Shaping a minibinder against a DUF5753 domain

A tryptophan, the bulkiest of side chains, sits in a loop at the binding site of our target, a DUF5753 domain-containing protein from Actinomycetes. Next to it runs a short strand, and nearby lies a helix bearing leucines and alanines. The binder is an 84-residue miniprotein. Every structure and binding outcome described here comes from computational prediction rather than measurement.

Target sequence: MTQHGAGEQLVVLAAAGATSITCFSGVTIPVLLRTECYAKALTRALGFAPTPDLRQDGVLPRCVFFIHEYALQTVVGGNRLMEDQVLHLLFHASSIRVVPASAGGAAAVGLDYALIQYEHEPPLVYLANWTLASDAPTVERAVHIFQRMHAVALDNERSRDVLMEYVAVYDR

Starting binder sequence: GDYERNTLRLEINPDGTVEPDLRAKASLEPHIRTSAENLVSVQSRPIERALKAGERSKAEKMIDDLVAVIKLLVPDIDIEVVRN

Structure prediction before any mutation:
């Protein structure tokens, strides 16, 4: 069964009321950081039905986005669209840590993950396949994964430099 | 318990509290049921806060969004939003 892109909508909705979110994105731009054009082009490329507009007009909670370099390399919609998308990432550079492709197997997580924390509710972990989990072992695994990401990802300043390089790649 | 239909009832009380009641068939996949339960739980509080702050338009958008995503997650679910 082709998975509809609606699974990522769990993250968008769960972000409402969250105090912090930590994400890993392996192949596509994080859902919370997508431009409208990128999101529409990705939905078309994957053959998904249009999803409801769940974007909020509020301030995002405190976020850390671990973005694998492959997500910056995977072209969605063409160079101009990708340039606009990476420029949008630059406006959020203080929240972004790039996982370089040179990290190799040390960053081979395989799935997108999100750890979503709340002031008055237990944390949730988003996993692929429509899963928002709350059990302690799954939360502990997510924490461990993000500890690994902290170890292999570039710091914010170096990550910003990488984003600037990809803007130049797409500005052709 | 074991229910004949997947249902979600969201009761919006006059004091701005939100009382969800999710009832699932035994045949609903456990990870889907858990995900729906978790989503409803964590979203009930922001909806309550918006209602208590007098931000009615914001609260209604949040309710619509929750309903939309729950229907994607559990396509055969019957959802009732009871106001007052």
């Amino acid at each position: 069964m082709t998975q509809h892109g609606a699974g990522e909508q769990l993250v968008v909705l769960a972000a409402a009321g969250a105090t912090s979110i930590t994400c890993f994105s392996g192949v596509t731009i994080p859902v919370l950081l997508r431009t409208e054009c990128y999101a529409k082009a990705l939905t078309r490329a994957l053959g998904f039905a249009p999803t409801p507009d769940l974007r909020q007009d509020g301030v995002l909670p405190r976020c850390v986005f671990f973005i694998h370099e492959y997500a910056l390399q995977t072209v969605v919609g063409g160079n101009r669209l990708m340039e606009d998308q990476v420029l949008h990432l630059l406006f959020h550079a203080s929240s972004i840590r790039v996982v370089p492709a040179s990290a190799g197997g040390a960053a081979a997580v395989g799935l997108d993950y999100a750890l979503i924390q709340y002031e008055h509710e237990p944390p949730l972990v988003y996993l692929a396949n429509w899963t928002l989990a709350s059990d302690a072992p799954t939360v502990e695994r997510a924490v461990h994964i993000f500890q690994r990401m902290h170890a292999v990802a570039l710091d914010n300043e170096r990550s910003r430099d990488v984003l600037m390089e990809y803007v130049a790649v797409y500005d052709r | 318990g074991d229910y004949e239909r997947n249902t979600l009832r969201l009761e919006i009380n006059p004091d701005g509290t939100v009382e969800p009641d999710l009832r699932a068939k035994a045949s609903l996949e456990p990870h889907i049921r858990t995900s729906a339960e978790n989503l409803v739980s964590v979203q009930s509080r922001p909806i309550e806060r918006a209602l208590k702050a007098g931000e009615r338009s914001k609260a209604e958008k949040m309710i619509d969004d929750l309903v939309a995503v729950i229907k994607l997650l559990v396509p055969d679910i019957d959802i009732e939003v009871v106001r007052n």

The binder presents two helices. The first runs along the target's strand at Leu132 and reaches its Tyr118 and Glu121. The second faces the target's Pro52 and Leu54, and both touch its Leu13 and Trp130. Substitutions are always in the binder, and each candidate is compared with the parent, the best design so far.

We begin in the second helix, where Leu66 rests on the target's Leu13 and Leu72 on its Pro52 and Trp130. With L66F and L72K, is predicted binding tightened or loosened?

Result: Tightened, by the look of the model, so both are carried forward. The binder shifts, Lys72 lies against the target's Leu13 and Leu54, and Phe66 has no steady contact. Lysine's long stem may preserve nonpolar packing while its charge reaches water, but neither substitution can be credited alone.

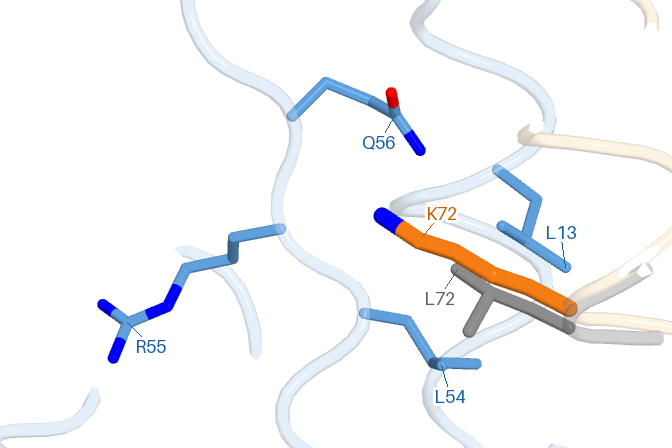
L72K near target Leu13 and Leu54, with the old side chain gray, the new one orange and target residues blue. These views use one predicted model apiece and draw its polar contacts as dashes; the text goes by what most predictions agree on, which may be fewer bonds.

The binder's loop residue Glu29 grazes the target's His4, while Leu39 in the first helix nestles against target Leu13, Ala14 and Leu132. Is there a predicted binding penalty from E29D with L39M?

Result: Yes, a heavy one. The binder can no longer be placed with confidence. Leu39 is the more involved residue, so losing its branched shape is the likelier cause, though the pair is not separated.

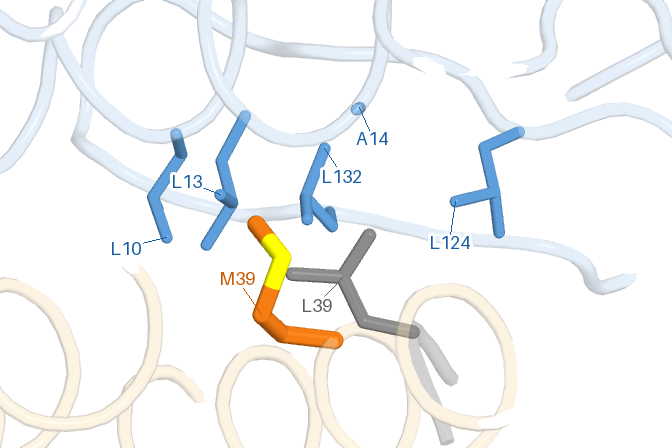
L39M among target Leu10, Leu13, Ala14 and Leu132.

Gln43, in the first helix, hydrogen-bonds to the target's backbone at Leu13 and Ala16. Should we expect Q43L to leave binding intact, or change it?

Result: The prediction is a change much for the worse. Leu43 only brushes the target's Ala16. A hydrocarbon side chain cannot make those hydrogen bonds, and it seems to offer little packing in exchange.

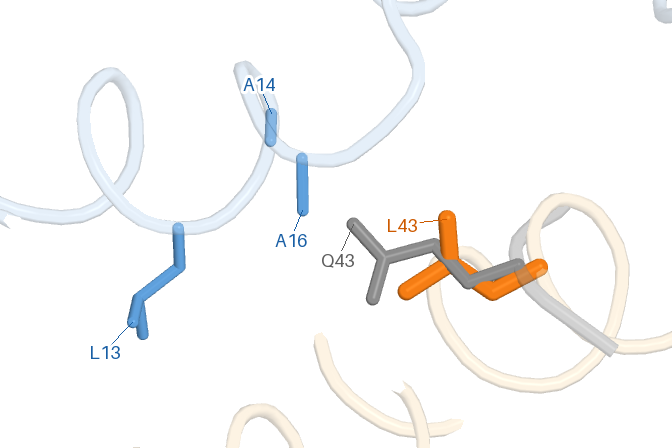
Q43L beside target Leu13, Ala14 and Ala16.

His31, early in the same helix, leans on the target's Trp130. If our budget covers only variants predicted to improve binding, does H31L qualify?

Result: It doesn't; predicted binding falls sharply. Leu31 merely skims the target's Asn129 and Thr131, and binder Thr34 and Leu39 lose contact with target Thr131 and Ala14, respectively. A flat ring may suit the tryptophan better than a branched chain does.

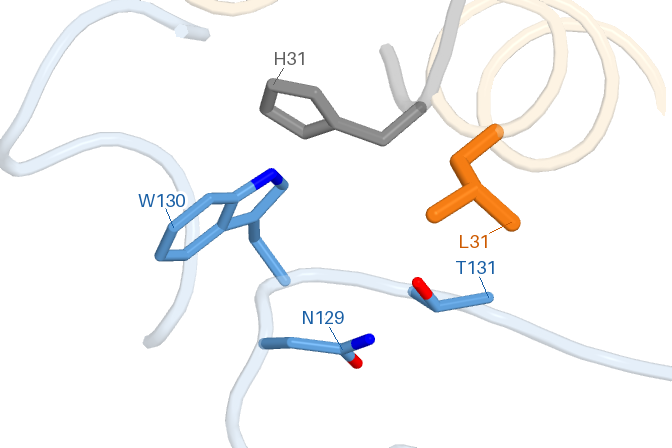
H31L beside target Asn129, Trp130 and Thr131.

Val69, in the second helix, sits against the target's Leu13. Is modelled binding enhanced by V69F?

Result: No, it is greatly diminished, and no reliable pose emerges. Phenylalanine is nonpolar too, but its ring probably needs more room than the gap between the helices allows.

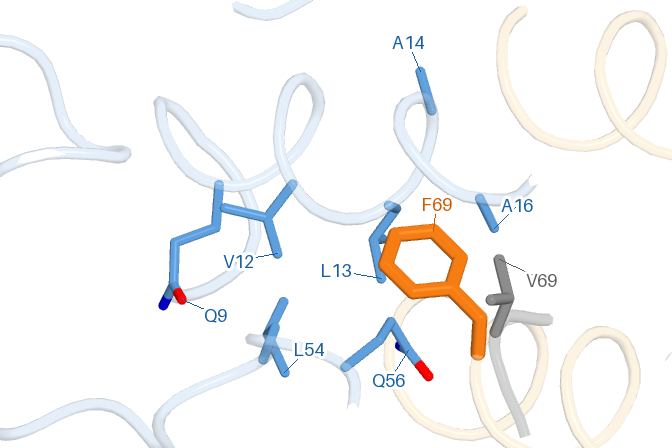
V69F with target Gln9, Leu13 and Leu54.

Ser35, in the first helix, touches the target's Leu132 and hydrogen-bonds to its backbone. Does S35V hurt or help predicted binding?

Result: It hurts badly, leaving the binder's position uncertain. Valine removes the hydroxyl and adds bulk, so it may both crowd the strand and leave a backbone group without a partner.

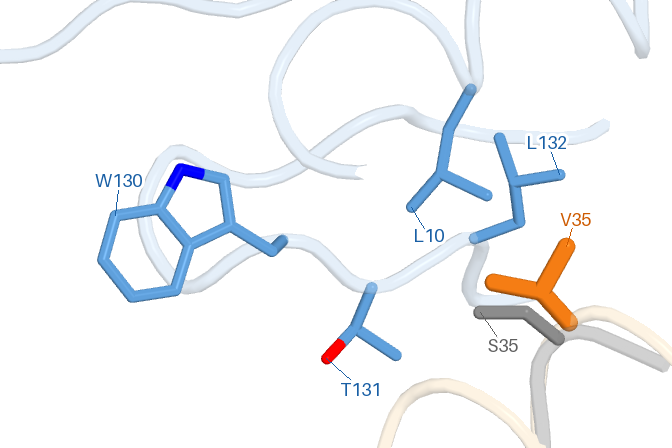
S35V with target Trp130, Thr131 and Leu132.

One turn along, Asn38 touches the target's Leu124 and hydrogen-bonds to Ser134 and the backbone of Leu132. Does N38W tighten or loosen binding in the model?

Result: It appears to loosen it greatly, with no trustworthy complex predicted. A large indole ring is unlikely to reproduce the bonds that a short amide makes along the strand.

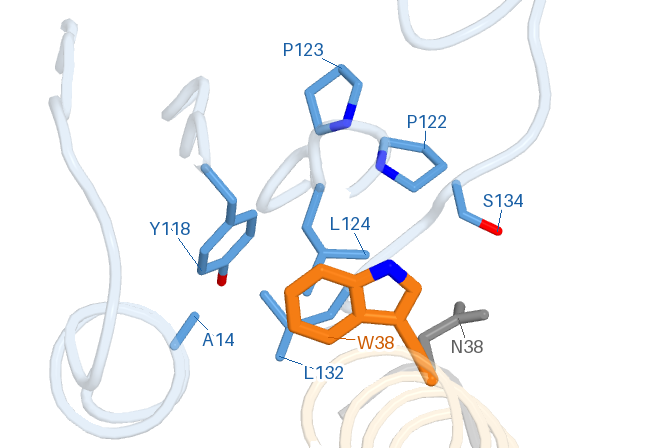
N38W with target Leu124, Leu132 and Ser134.

Histidine, unlike valine, could hydrogen-bond in place of the binder's Ser35 at the target's Leu132. Is any binding penalty predicted for S35H?

Result: Yes, a severe one, and the pose is again uncertain. Taken with valine, this suggests that the position needs a small side chain and that polarity alone is not enough.

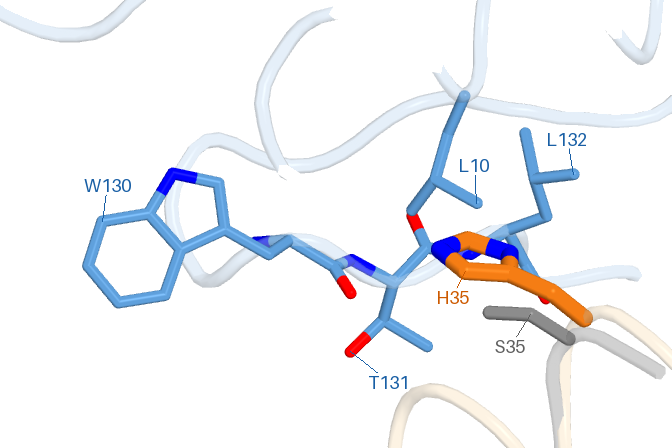
S35H with target Trp130, Thr131 and Leu132.

The binder's Gln43 bonds to the target's backbone at Leu13 and Ala16, and its Lys72 lies on target Leu13 and Leu54. Would you expect Q43F with K72L to preserve binding or alter it?

Result: Alter it, for the worse, according to the prediction. The binder shifts, with Phe43 on the target's Leu13 and Ala16 and Leu72 back on Trp130. The new nonpolar contacts may not repay the loss of glutamine's bonds and lysine's reach, but the two effects cannot be told apart.

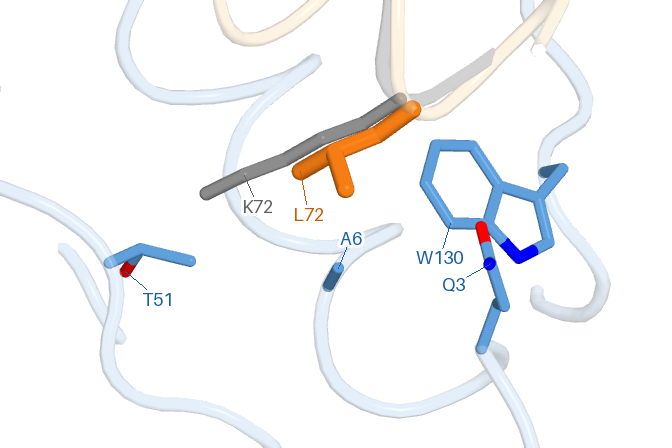
K72L near target Thr51 and Trp130.

In the first helix, Asn38 bonds to the target's Leu132 and Ser134, and Leu39 fits against its Leu13, Ala14 and Leu132. Does N38Q with L39R earn a place among variants with better predicted binding?

Result: It doesn't; predicted binding drops steeply and no dependable pose is found. Glutamine may overshoot asparagine's partners, while arginine brings charge into a nonpolar patch. Either could be enough.

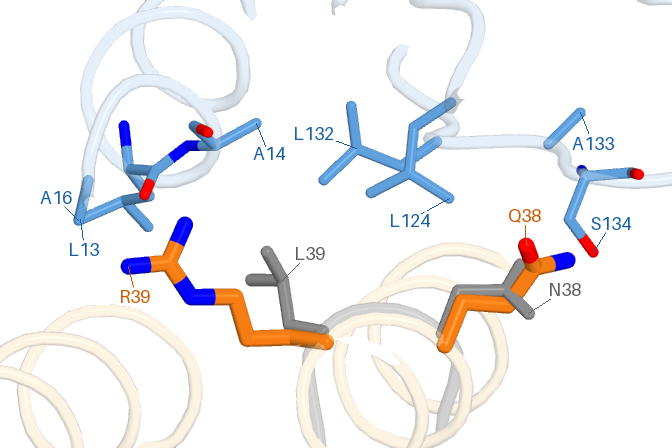
N38Q and L39R with target Leu13, Leu124, Leu132 and Ser134.

The binder's Val42 fits against the target's Tyr118, Glu121 and Leu124, and neighboring Gln43 bonds to the target's backbone. Is predicted binding enhanced by V42I with Q43E?

Result: No, it is much diminished. In a shifted pose, Ile42 keeps valine's partners, while Glu43 touches the target's Leu13 without the hydrogen bonds. A carboxylate cannot donate to backbone carbonyls, which may explain the loss, though isoleucine's extra bulk could contribute.

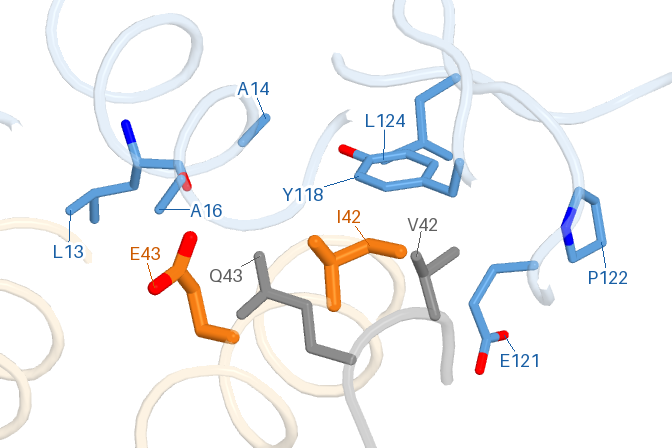
V42I and Q43E with target Leu13, Ala16, Tyr118, Glu121 and Leu124.

Now take the binder's Val42 alone, in its niche among target Tyr118, Glu121 and Leu124. Does V42L help or hurt modelled binding?

Result: It hurts considerably, and the model cannot settle on a pose. Leucine adds just one carbon but branches farther out, so the niche seems to have little spare room.

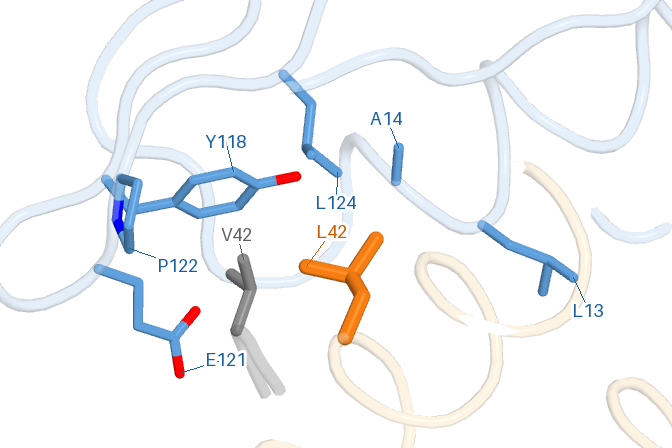
V42L beside target Tyr118, Glu121 and Leu124.

Thr34 in the first helix touches the target's Thr131, and Leu73 in the second touches its Leu13. With T34S and L73F, is the predicted hold tighter or looser?

Result: Looser, by the look of it. The binder shifts, Ser34 scarcely reaches the target's Leu132, and Phe73 moves onto its Leu10. The missing methyl group or the rigid ring could be responsible.

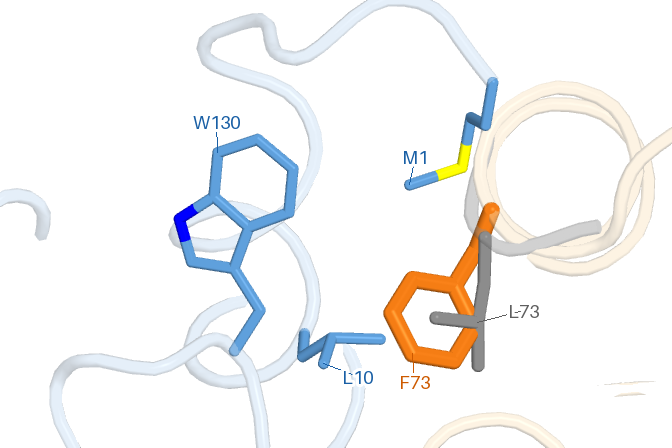
L73F near target Leu10 and Trp130.

Consider enlarging the binder's Thr34, which rests on the target's Thr131. Does T34W carry a predicted binding penalty?

Result: Yes, a large one, with no convincing placement of the binder. The helix runs close to the target's strand here, and tryptophan probably cannot fit between them.

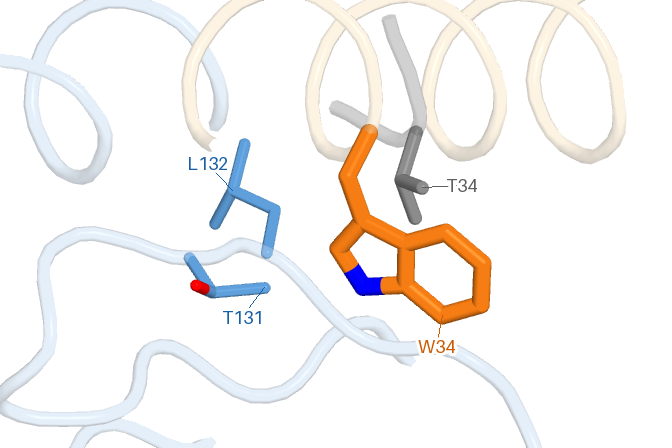
T34W beside target Thr131 and Leu132.

Back in the second helix, Leu73 lies against the target's Leu13. Should L73M be expected to leave binding intact, or change it?

Result: The prediction is a change for the better, and this candidate becomes the parent. Met73 reaches both Leu10 and Trp130 of the target. As the pose shifts, binder Ser41 gains a hydrogen bond to target Glu121, while Thr34 leaves target Thr131. A flexible, unbranched, nonpolar chain seems well suited to bridging the target's helix and its tryptophan.

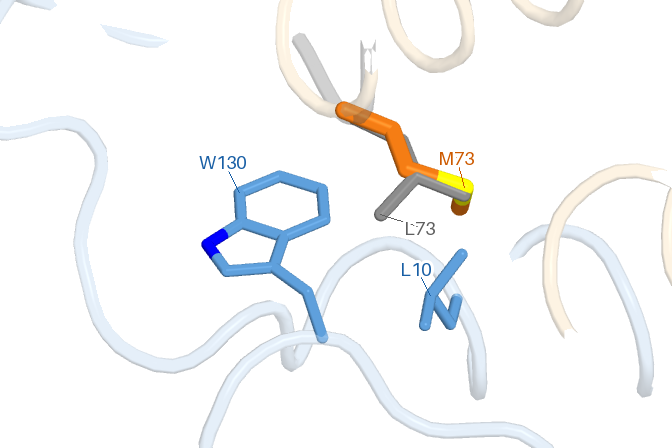
L73M with target Leu10 and Trp130.

Phe66, in the same helix, now makes only glancing contact with the target's Leu13. If only gains in predicted binding count, does F66Y qualify?

Result: It doesn't; predicted binding goes far down. Tyr66 has no steady target contact, binder Ser41 and Val42 lose touch with target Glu121, and Lys61 loses a bond to the backbone of target Asp53. The local contacts do not explain why one hydroxyl costs so much.

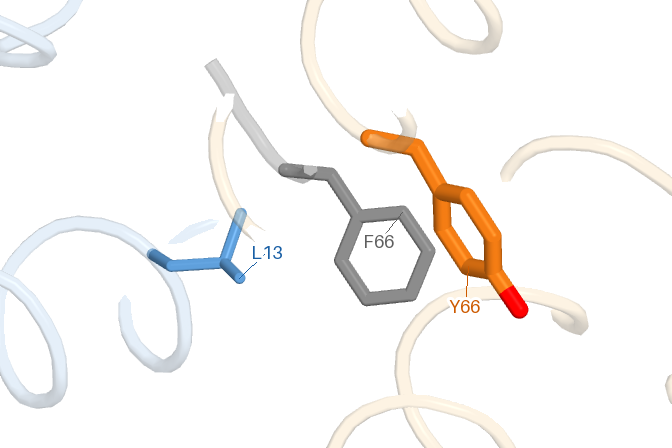
F66Y near target Leu13.

Pro46, late in the first helix, touches the target's Ala16. Is binding enhanced by P46L in the model?

Result: Yes, it is predicted to be enhanced, and the substitution is kept. Leu46 lies on the target's Tyr118, and binder Arg45 and Arg49 meet target Glu121 and His120, respectively. Leucine probably offers both a longer nonpolar reach and a more regular helix than proline. The gain comes despite lost hydrogen bonds from binder Ser41 and Gln43.

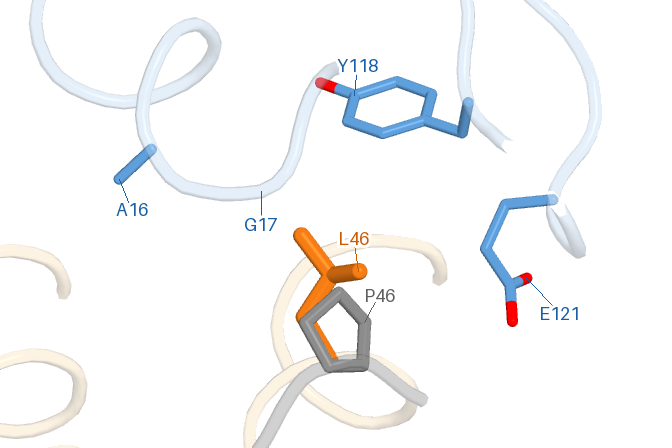
P46L with target Ala16, Tyr118 and Glu121.

The binder's Met73 spans the target's Leu10 and Trp130. Does M73E hurt or help predicted binding?

Result: It hurts greatly, so the parent stays. Glu73 still touches the target's Trp130 and gains Gln9 and a backbone-to-backbone hydrogen bond with Gly5. However, it leaves Leu10, and binder Lys72 loses its bond to the backbone of target Pro52. The new contacts probably cannot offset putting a charge on a nonpolar surface.

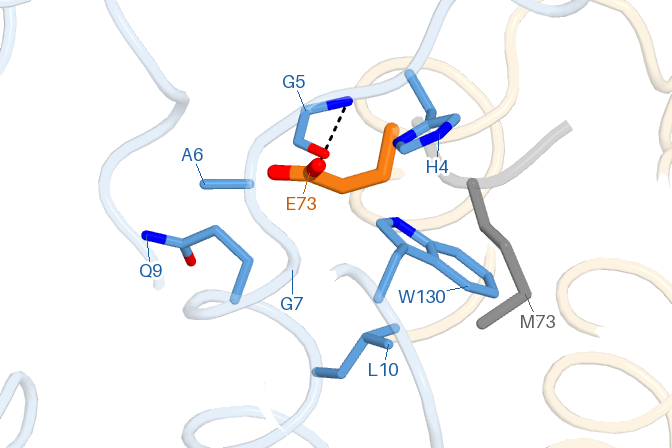
M73E with target Gly5, Gln9, Leu10 and Trp130.

The best design overall carries P46L, L66F, L72K and L73M. Its interface is modelled with confidence, and its predicted binding is far better than that of the starting binder.

Final binder sequence: GDYERNTLRLEINPDGTVEPDLRAKASLEPHIRTSAENLVSVQSRLIERALKAGERSKAEKMIDDFVAVIKKMVPDIDIEVVRN

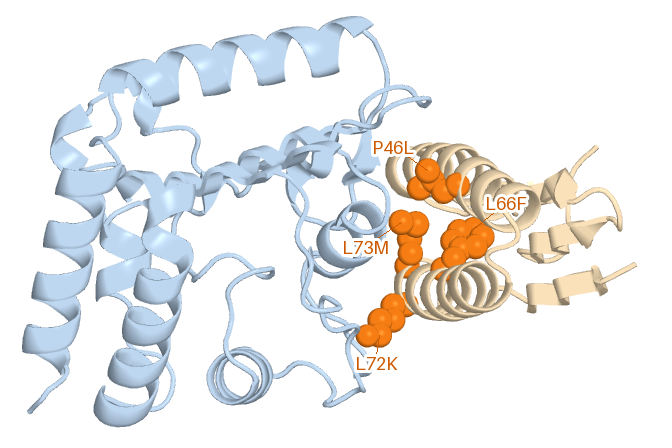
The whole final complex, with the target pale blue, the binder pale orange and side chains that differ from the start as orange spheres.

What does this target want? Along its strand, the predictions favor compact polar side chains: binder Ser35 bonding to the backbone of Trp130 and Leu132, and Asn38 to Ser134 and the backbone of Leu132. Beside them, they favor closely fitted nonpolar ones: binder Leu39 against target Leu10, Leu13 and Leu132, Val42 against Tyr118 and Leu124, and Val69 against Leu13 and Leu54.

Toward the edges, the predictions favor longer reach. Binder Leu46 covers target Tyr118, and Met73 bridges Leu10 and Trp130. Lys72, which arrives together with Phe66, ends up against the target's Trp130 and forms a salt bridge with its Asp53. Glutamine remains preferred at binder position 43, although its hydrogen bonds are absent from the final model.

The predictions argue against extra bulk at binder positions 34, 35, 38, 42 and 69, a negative charge at 73, leucine in place of His31, and tyrosine in place of Phe66. Both paired substitutions involving Leu39 also fare badly. Overall, they favor keeping the snug center as it is and extending side chains toward nearby target surfaces with matching chemistry.